Mutating a minibinder against 2-hydroxychromene-2-carboxylate isomerase

The target is 2-hydroxychromene-2-carboxylate isomerase from Nannocystis.

Target sequence: MADTIEFFFDVISPYVYLADTLLPGLRSRHPDLEIVHRPILFAGLLKHWGQLGPAEIPSKRVFMFKDILRRAAEQGVPLRGPASHPFNPLTAQRAILAAPPEQRAAATTAIARAGWGEGAELGDPAVLVAALDRAGLPGAALVARAGDPDIKAALVAETEQAIARGVFGVPSFLVRGELVWGQDRLRDVEAILEGRDPVTPDAAAQLLTRPASANRR

Starting binder sequence: DISLEEFTDDLDEFYNLAAEALKLIKEGGGSKEEISEILAKMYELKINNGFIRGLWEHYKNKIEEKM

Computed backbone of the complex, before any changes:
């Protein structure tokens, strides 16, 4: 069965790296699955929805860095990054968007692994070129394209479209009309693909339409 | 309230100015006056919301520590 999911991401997030390392397993279990990579700007989501980023709350930042260590160990993947945090993700995101759609998965993996897995500075264009080159991609050309006005405008448009679809965080997956947020919820994405989702439209609608009440018996 | 396009332009300029200041400090070629002017430009950008406020504090402290 041919299915398509959309993967909304910004490499500024370590959870995007962790989710990305799980995608090969998902593809292997679902060989006809298409994953459409949607590079967006996380800062744009925070601006639009009026949210603080997790690193802006000191105790949440501490929890986040401990949590990604636990998840990386659990998944058996390296976590030597970040080289700095926060870092500037704009050129990285634009370089991925500039790649032809069929190359975006490889570009995402190369960049996310270089930064989060291996500890390279993703704010440095030379790091991006080297990571993309190692993946067999034209790194210099893609990074140069990231500076073009049409690519800058395209990242804004992708972020606006994601917002219109209700995306509020990264990583997010859109699967059979359902928005699923978080690296730790790829199991729910897979359940939806396999027809095992316990959520029904009627059950969800009942909860969403419950009246407010101050007086229950 | 600014558009997402305006916000992203301001974010680009913020990061460019931060990189310029840090490069000058690393190379030992920037005067206090040059670096202070860059910090003033970064402060003037209208990206000062919760996300960008954290960025400003981080880069301001990093730059001033090196001066």
């Amino acid at each position: 069965m041919a299915d398509t999911i959309e993967f909304f991401f910004d490499v500024i997030s370590p959870y995007v790296y962790l989710a990305d390392t799980l995608l090969p397993g998902l593809r292997s279990r679902h060989p006809d699955l298409e994953i459409v990579h949607r590079p967006i700007l996380f800062a744009g989501l925070l601006k639009h929805w009026g949210q603080l980023g997790p690193a802006e709350i000191p105790s949440k930042r501490v929890f986040m860095f401990k949590d990604i260590l636990r998840r990386a160990a659990e998944q058996g993947v390296p976590l030597r990054g970040p080289a700095s945090h926060p870092f500037n993700p704009l050129t990285a995101q634009r370089a991925i968007l500039a790649a032809p759609p069929e190359q975006r998965a490889a570009a995402t993996t190369a960049i996310a692994r270089a930064g989060w897995g291996e500890g390279a500075e993703l704010g440095d264009p030379a790091v991006l070129v080297a990571a993309l080159d190692r993946a067999g991609l034209p790194g210099a050309a893609l990074v140069a394209r990231a500076g073009d006005p049409d690519i800058k405008a395209a990242l804004v448009a992708e972020t606006e479209q994601a917002i219109a679809r209700g995306v509020f965080g990264v990583p997010s997956f859109l699967v059979r009309g359902e928005l699923v947020w978080g690296q730790d919820r790829l199991r729910d994405v897979e359940a939806i693909l396999e027809g095992r989702d316990p959520v029904t439209p009627d059950a969800a609608a009942q909860l969403l339409t419950r009246p407010a009440s101050a007086n229950r018996r | 309230d600014i558009s997402l396009e305006e916000f992203t332009d301001d974010l680009d300029e913020f990061y460019n100015l931060a990189a310029e200041a840090l490069k000058l400090i690393k190379e030992g070629g920037g005067s206090k006056e040059e670096i202070s002017e860059i910090l003033a430009k970064m402060y003037e950008l209208k990206i000062n919301n919760g996300f960008i406020r954290g960025l400003w504090e981080h880069y301001k402290n990093k730059i001033e520590e090196k001066m």

Every structure here is computed, and every outcome comes from comparing predictions rather than from measurement.

1. Problem: Briefly, how does the binder mutation K46G affect binding? Solution: It improves predicted binding. Neither lysine nor glycine at this helix 2 position keeps contact with the target, so the contacts do not explain the gain. This variant becomes the template, the best design so far, on which further mutations are made.

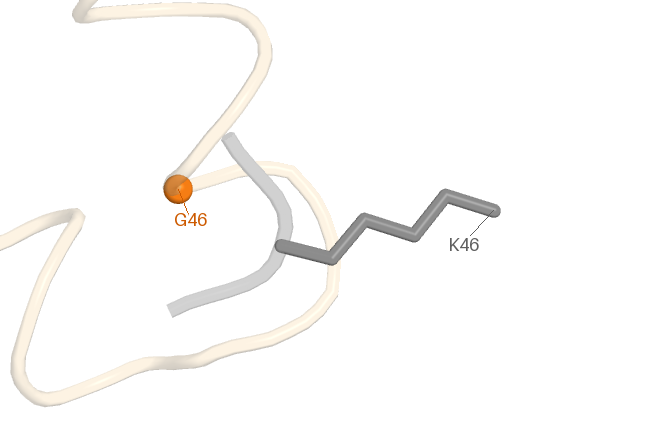
K46G, with the old binder overlaid on the new pose: old side chain gray, new residue orange, and no target residue (otherwise blue) near enough to draw. Only one of the repeated predictions is pictured each time, with dashes for its possible hydrogen bonds; the text goes by what most predictions agree on, which may be fewer bonds.

2. Problem: What does N49Q/H58M do to affinity? Solution: It lowers predicted affinity sharply. The binder's H58 rests against target P86, whereas M58 finds no lasting partner. Binder L55 also loses P86, and F51 leaves target A43 and L46 for that proline, suggesting that helix 3 shifts. Loop position 49 grazes target E56 instead of K47. Neither mutation can be blamed alone, and the template stays.

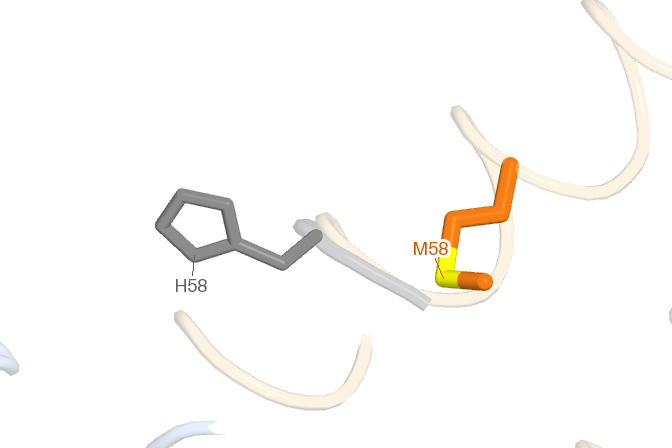
H58M, with the old binder overlaid on the new pose and no target residue in range.

3. Problem: Is F7W/H58Y worth making? Solution: Probably not; binding is predicted to fall. The larger rings keep their target partners, A43 and K47 for position 7 and P86 for position 58, but binder L4 loses target G44. Extra bulk at either site may disturb the fit. Both mutations are dropped.

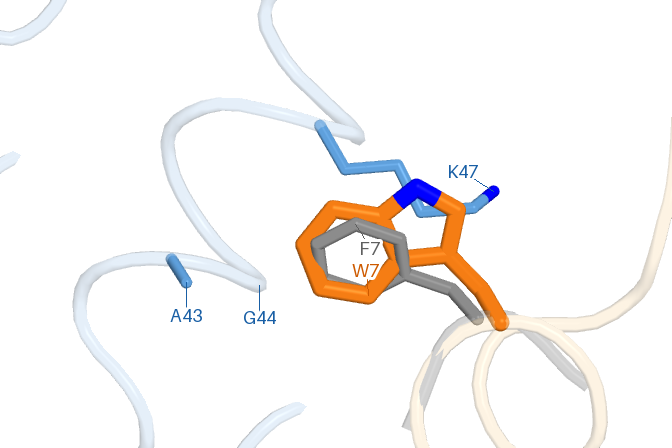
F7W beside target A43, G44 and K47.

4. Problem: Is binding impaired by D12Q/Y15H? Solution: Yes, severely, in the prediction. The binder's D12 forms a salt bridge with target R94; neutral glutamine instead hydrogen-bonds to it and touches target L90. Binder Y15 covers target N88, P89 and L90, while the smaller histidine reaches only N88. Lost charge pairing, lost packing or both could be responsible, and the template stands.

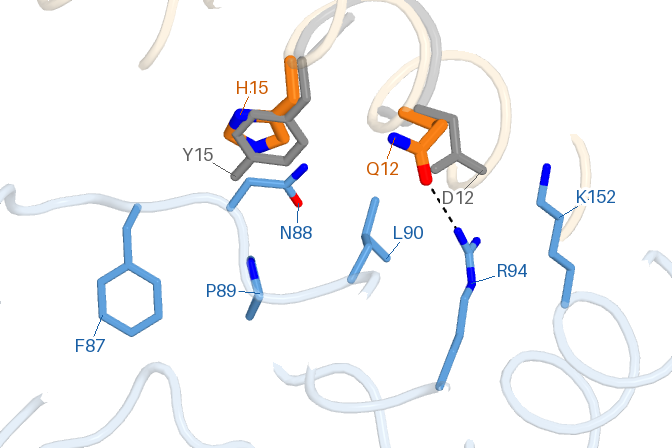
D12Q/Y15H among target residues including N88, P89, L90 and R94.

5. Problem: In short, what does L4R/Y15F mean for binding? Solution: It greatly impairs modelled binding. In the template, L4 nestles among target G44, V156, T159 and E160. Arginine puts a long, charged chain there, and phenylalanine removes the hydroxyl of binder Y15. The variant cannot be placed reliably on the target, so the cause is uncertain. It is discarded.

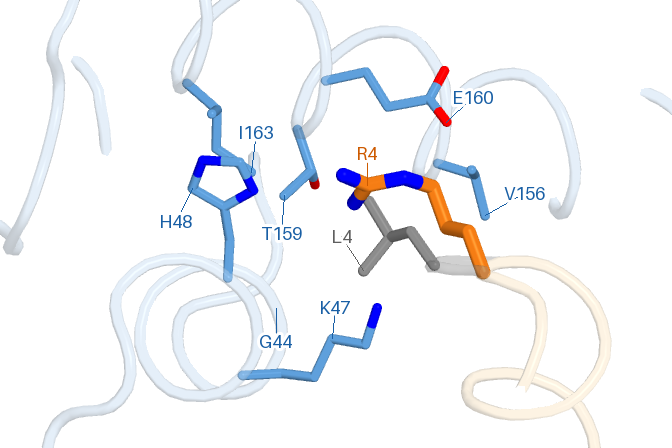
L4R overlaid on the earlier design's pose, near target G44, V156, T159 and E160.

6. Problem: What happens to affinity with L4Y? Solution: Computed affinity drops steeply. Tyrosine keeps target E160 but gives up G44, V156 and T159, lying instead against K47, H48 and I163 and hydrogen-bonding to H48. The leucine's niche seems too small for the ring, and the new contacts apparently do not compensate. The template keeps L4.

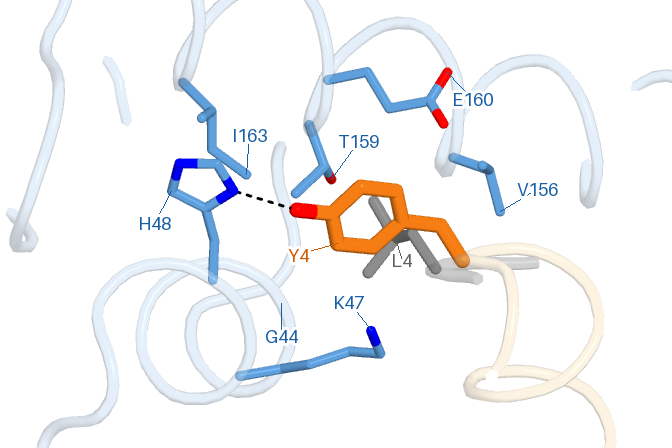
L4Y with target G44, K47, H48, V156, T159, E160 and I163.

7. Problem: Would D12E/L55T be worthwhile? Solution: Probably not; weaker binding is expected. Binder E12 keeps the salt bridge to target R94, adds one to K152 and touches L90. Binder T55 still meets target P86, and T8 gains target L41. These contacts do not explain the decline, though threonine offers proline less hydrophobic surface than leucine does. The template is unchanged.

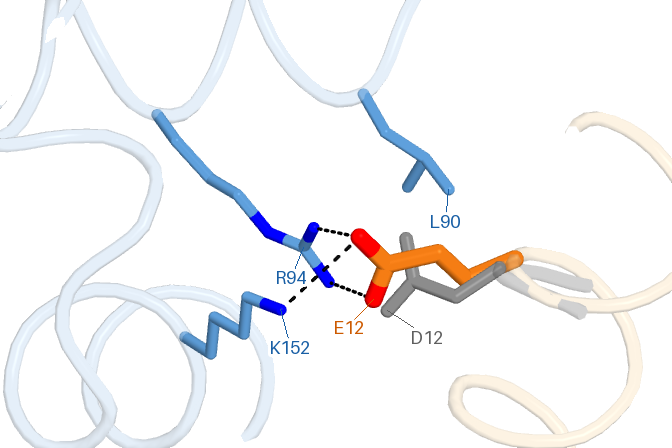
D12E beside target L90, R94 and K152.

8. Problem: Does L4F/L11H impair binding? Solution: Yes, a large loss is predicted. Phenylalanine brings a ring to the binder's L4 site, while polar histidine replaces L11, which lightly brushes the target's nonpolar L41, A43 and L90. Either could be a poor match, but no dependable binding arrangement emerges to show how. Neither is kept.

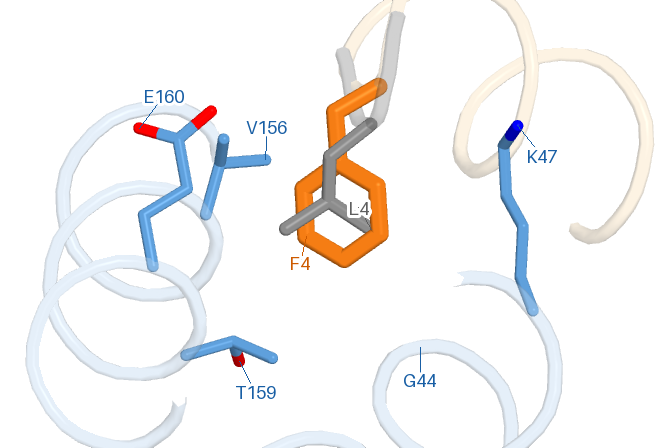
L4F with target G44, K47, V156, T159 and E160.

9. Problem: Briefly, how does binding respond to E5R/D12H? Solution: It is predicted to weaken greatly. Binder position 5 stays marginal, skimming target A153 as well as V156. At position 12, the salt bridge to target R94 becomes a hydrogen bond, while binder Y15 gains target F87. Both mutations remove negative charge, and the lost bridge is a plausible but unisolated cause. The template stays.

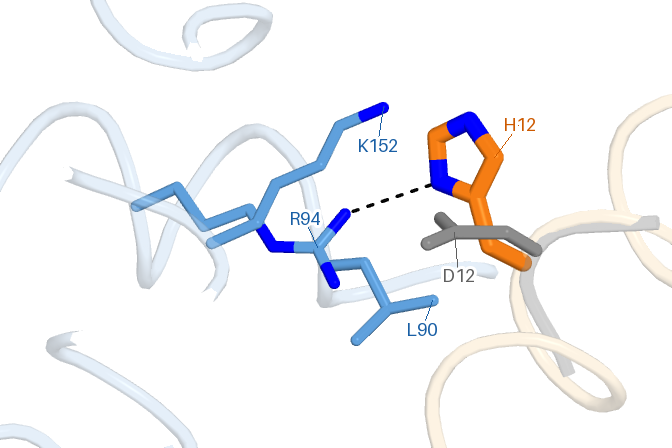
D12H beside target L90, R94 and K152.

10. Problem: What does G50R/F51Y do to affinity for the target? Solution: It raises predicted affinity. Binder G50, in helix 3, hardly reaches target E56. Arginine forms a salt bridge with it, lies along target L52 and hydrogen-bonds to the backbone of target Q51. Binder Y51 holds target A43 and L46 as phenylalanine does, and T8 picks up target L41. The arginine's contacts offer an explanation, but neither mutation is tested alone. Both join K46G in the new template.

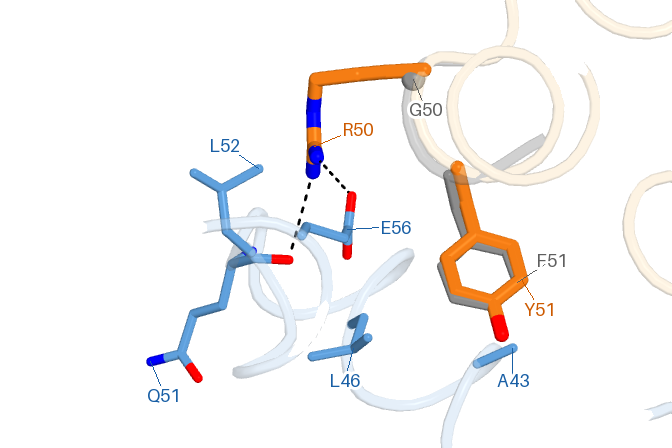
G50R/F51Y with target A43, L46, Q51, L52 and E56.

11. Problem: Is D12E worth making by itself? Solution: Not for binding; little change is expected. The longer acid again bridges to target K152 as well as R94 and touches L90, but binder L11 loses L90, perhaps offsetting the additions. This points to L55T as the liability in variant 7, although the template differs. D12 stays.

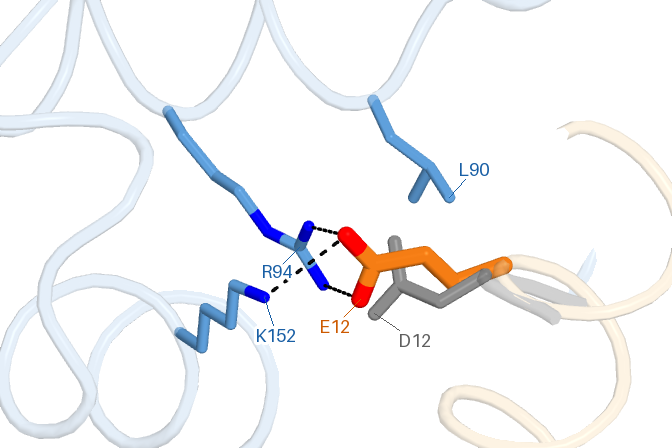
D12E with target L90, R94 and K152.

12. Problem: Is binding impaired by S3T? Solution: No, predicted binding is preserved. Serine and threonine in this binder loop both just graze target K47, so the extra methyl group seems to add little. The template keeps serine.

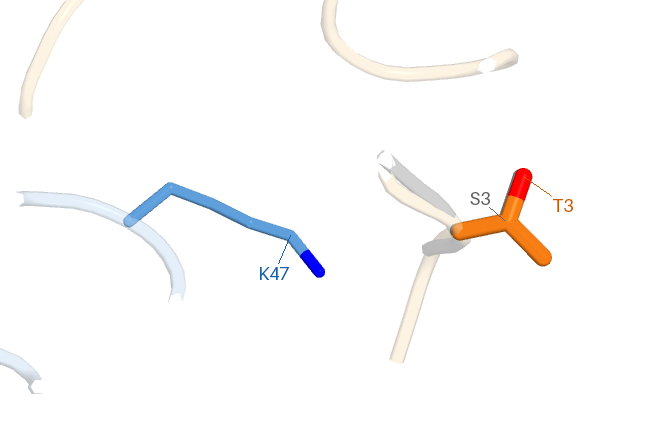
S3T near target K47.

13. Problem: In brief, what is the effect of E65S on binding? Solution: Essentially none is predicted. This position, late in the binder's helix 3, has no persistent target contact with either side chain. The mutation is not carried forward.

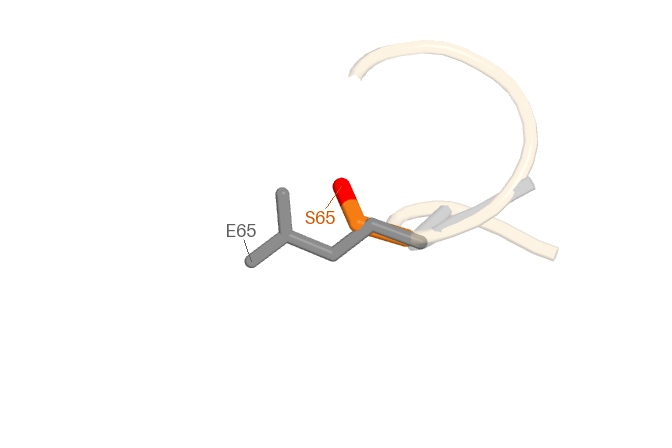
E65S, with no target residue close enough to draw.

14. Problem: What does R53A/N61A do to affinity? Solution: It leaves computed affinity about the same. Neither helix 3 position engages the target steadily, before or after, which probably explains why trimming them is tolerated. The template stands.

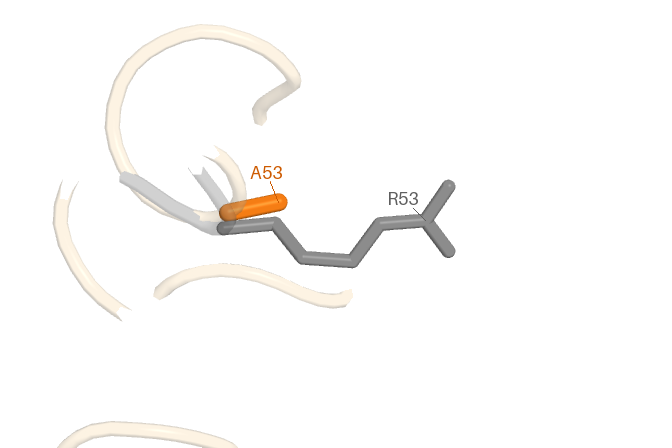
R53A, with no target residue in range.

15. Problem: Is D1E worth adopting? Solution: Not for binding, which is expected to stay about level. The binder's D1 only brushes target K47, and glutamate gives up that faint contact at no apparent cost. D1 is retained.

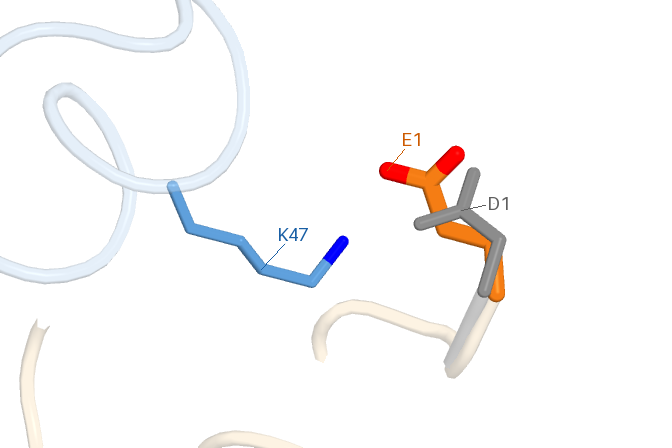
D1E near target K47.

The best design overall is variant 10, carrying K46G/G50R/F51Y. It has a confidently modelled interface and is predicted to bind far better than the starting binder.

Final binder sequence: DISLEEFTDDLDEFYNLAAEALKLIKEGGGSKEEISEILAKMYELGINNRYIRGLWEHYKNKIEEKM

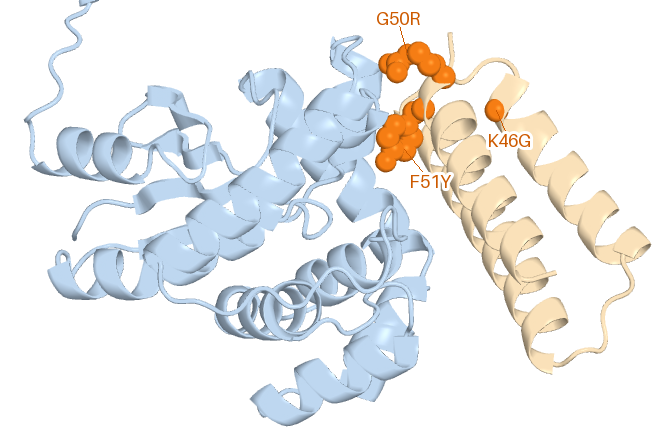
The final complex, with the target pale blue, the binder pale orange and side chains that differ from the start as orange spheres.

On the binder's helix 1, the predictions favor leucine at position 4, fitted among target G44, V156, T159 and E160, and an acid, aspartate or glutamate, at position 12 facing target R94. The favored design also sets F7 against target A43 and K47, T8 and L11 against target L41, and Y15 across target N88, P89 and L90. Just before the helix, I2 makes a backbone hydrogen bond to target K47.

On helix 3, they favor arginine at position 50 facing target E56, together with an aromatic ring at 51 over target A43 and L46, and L55 and H58 against target P86. Glycine at binder position 46 also helps, for reasons the contacts leave open.

The clearest thing to avoid is tyrosine at binder position 4. On the weaker evidence of paired mutations, the predictions also disfavor phenylalanine or arginine there, removing the negative charge at 12, and trading leucine for threonine at 55.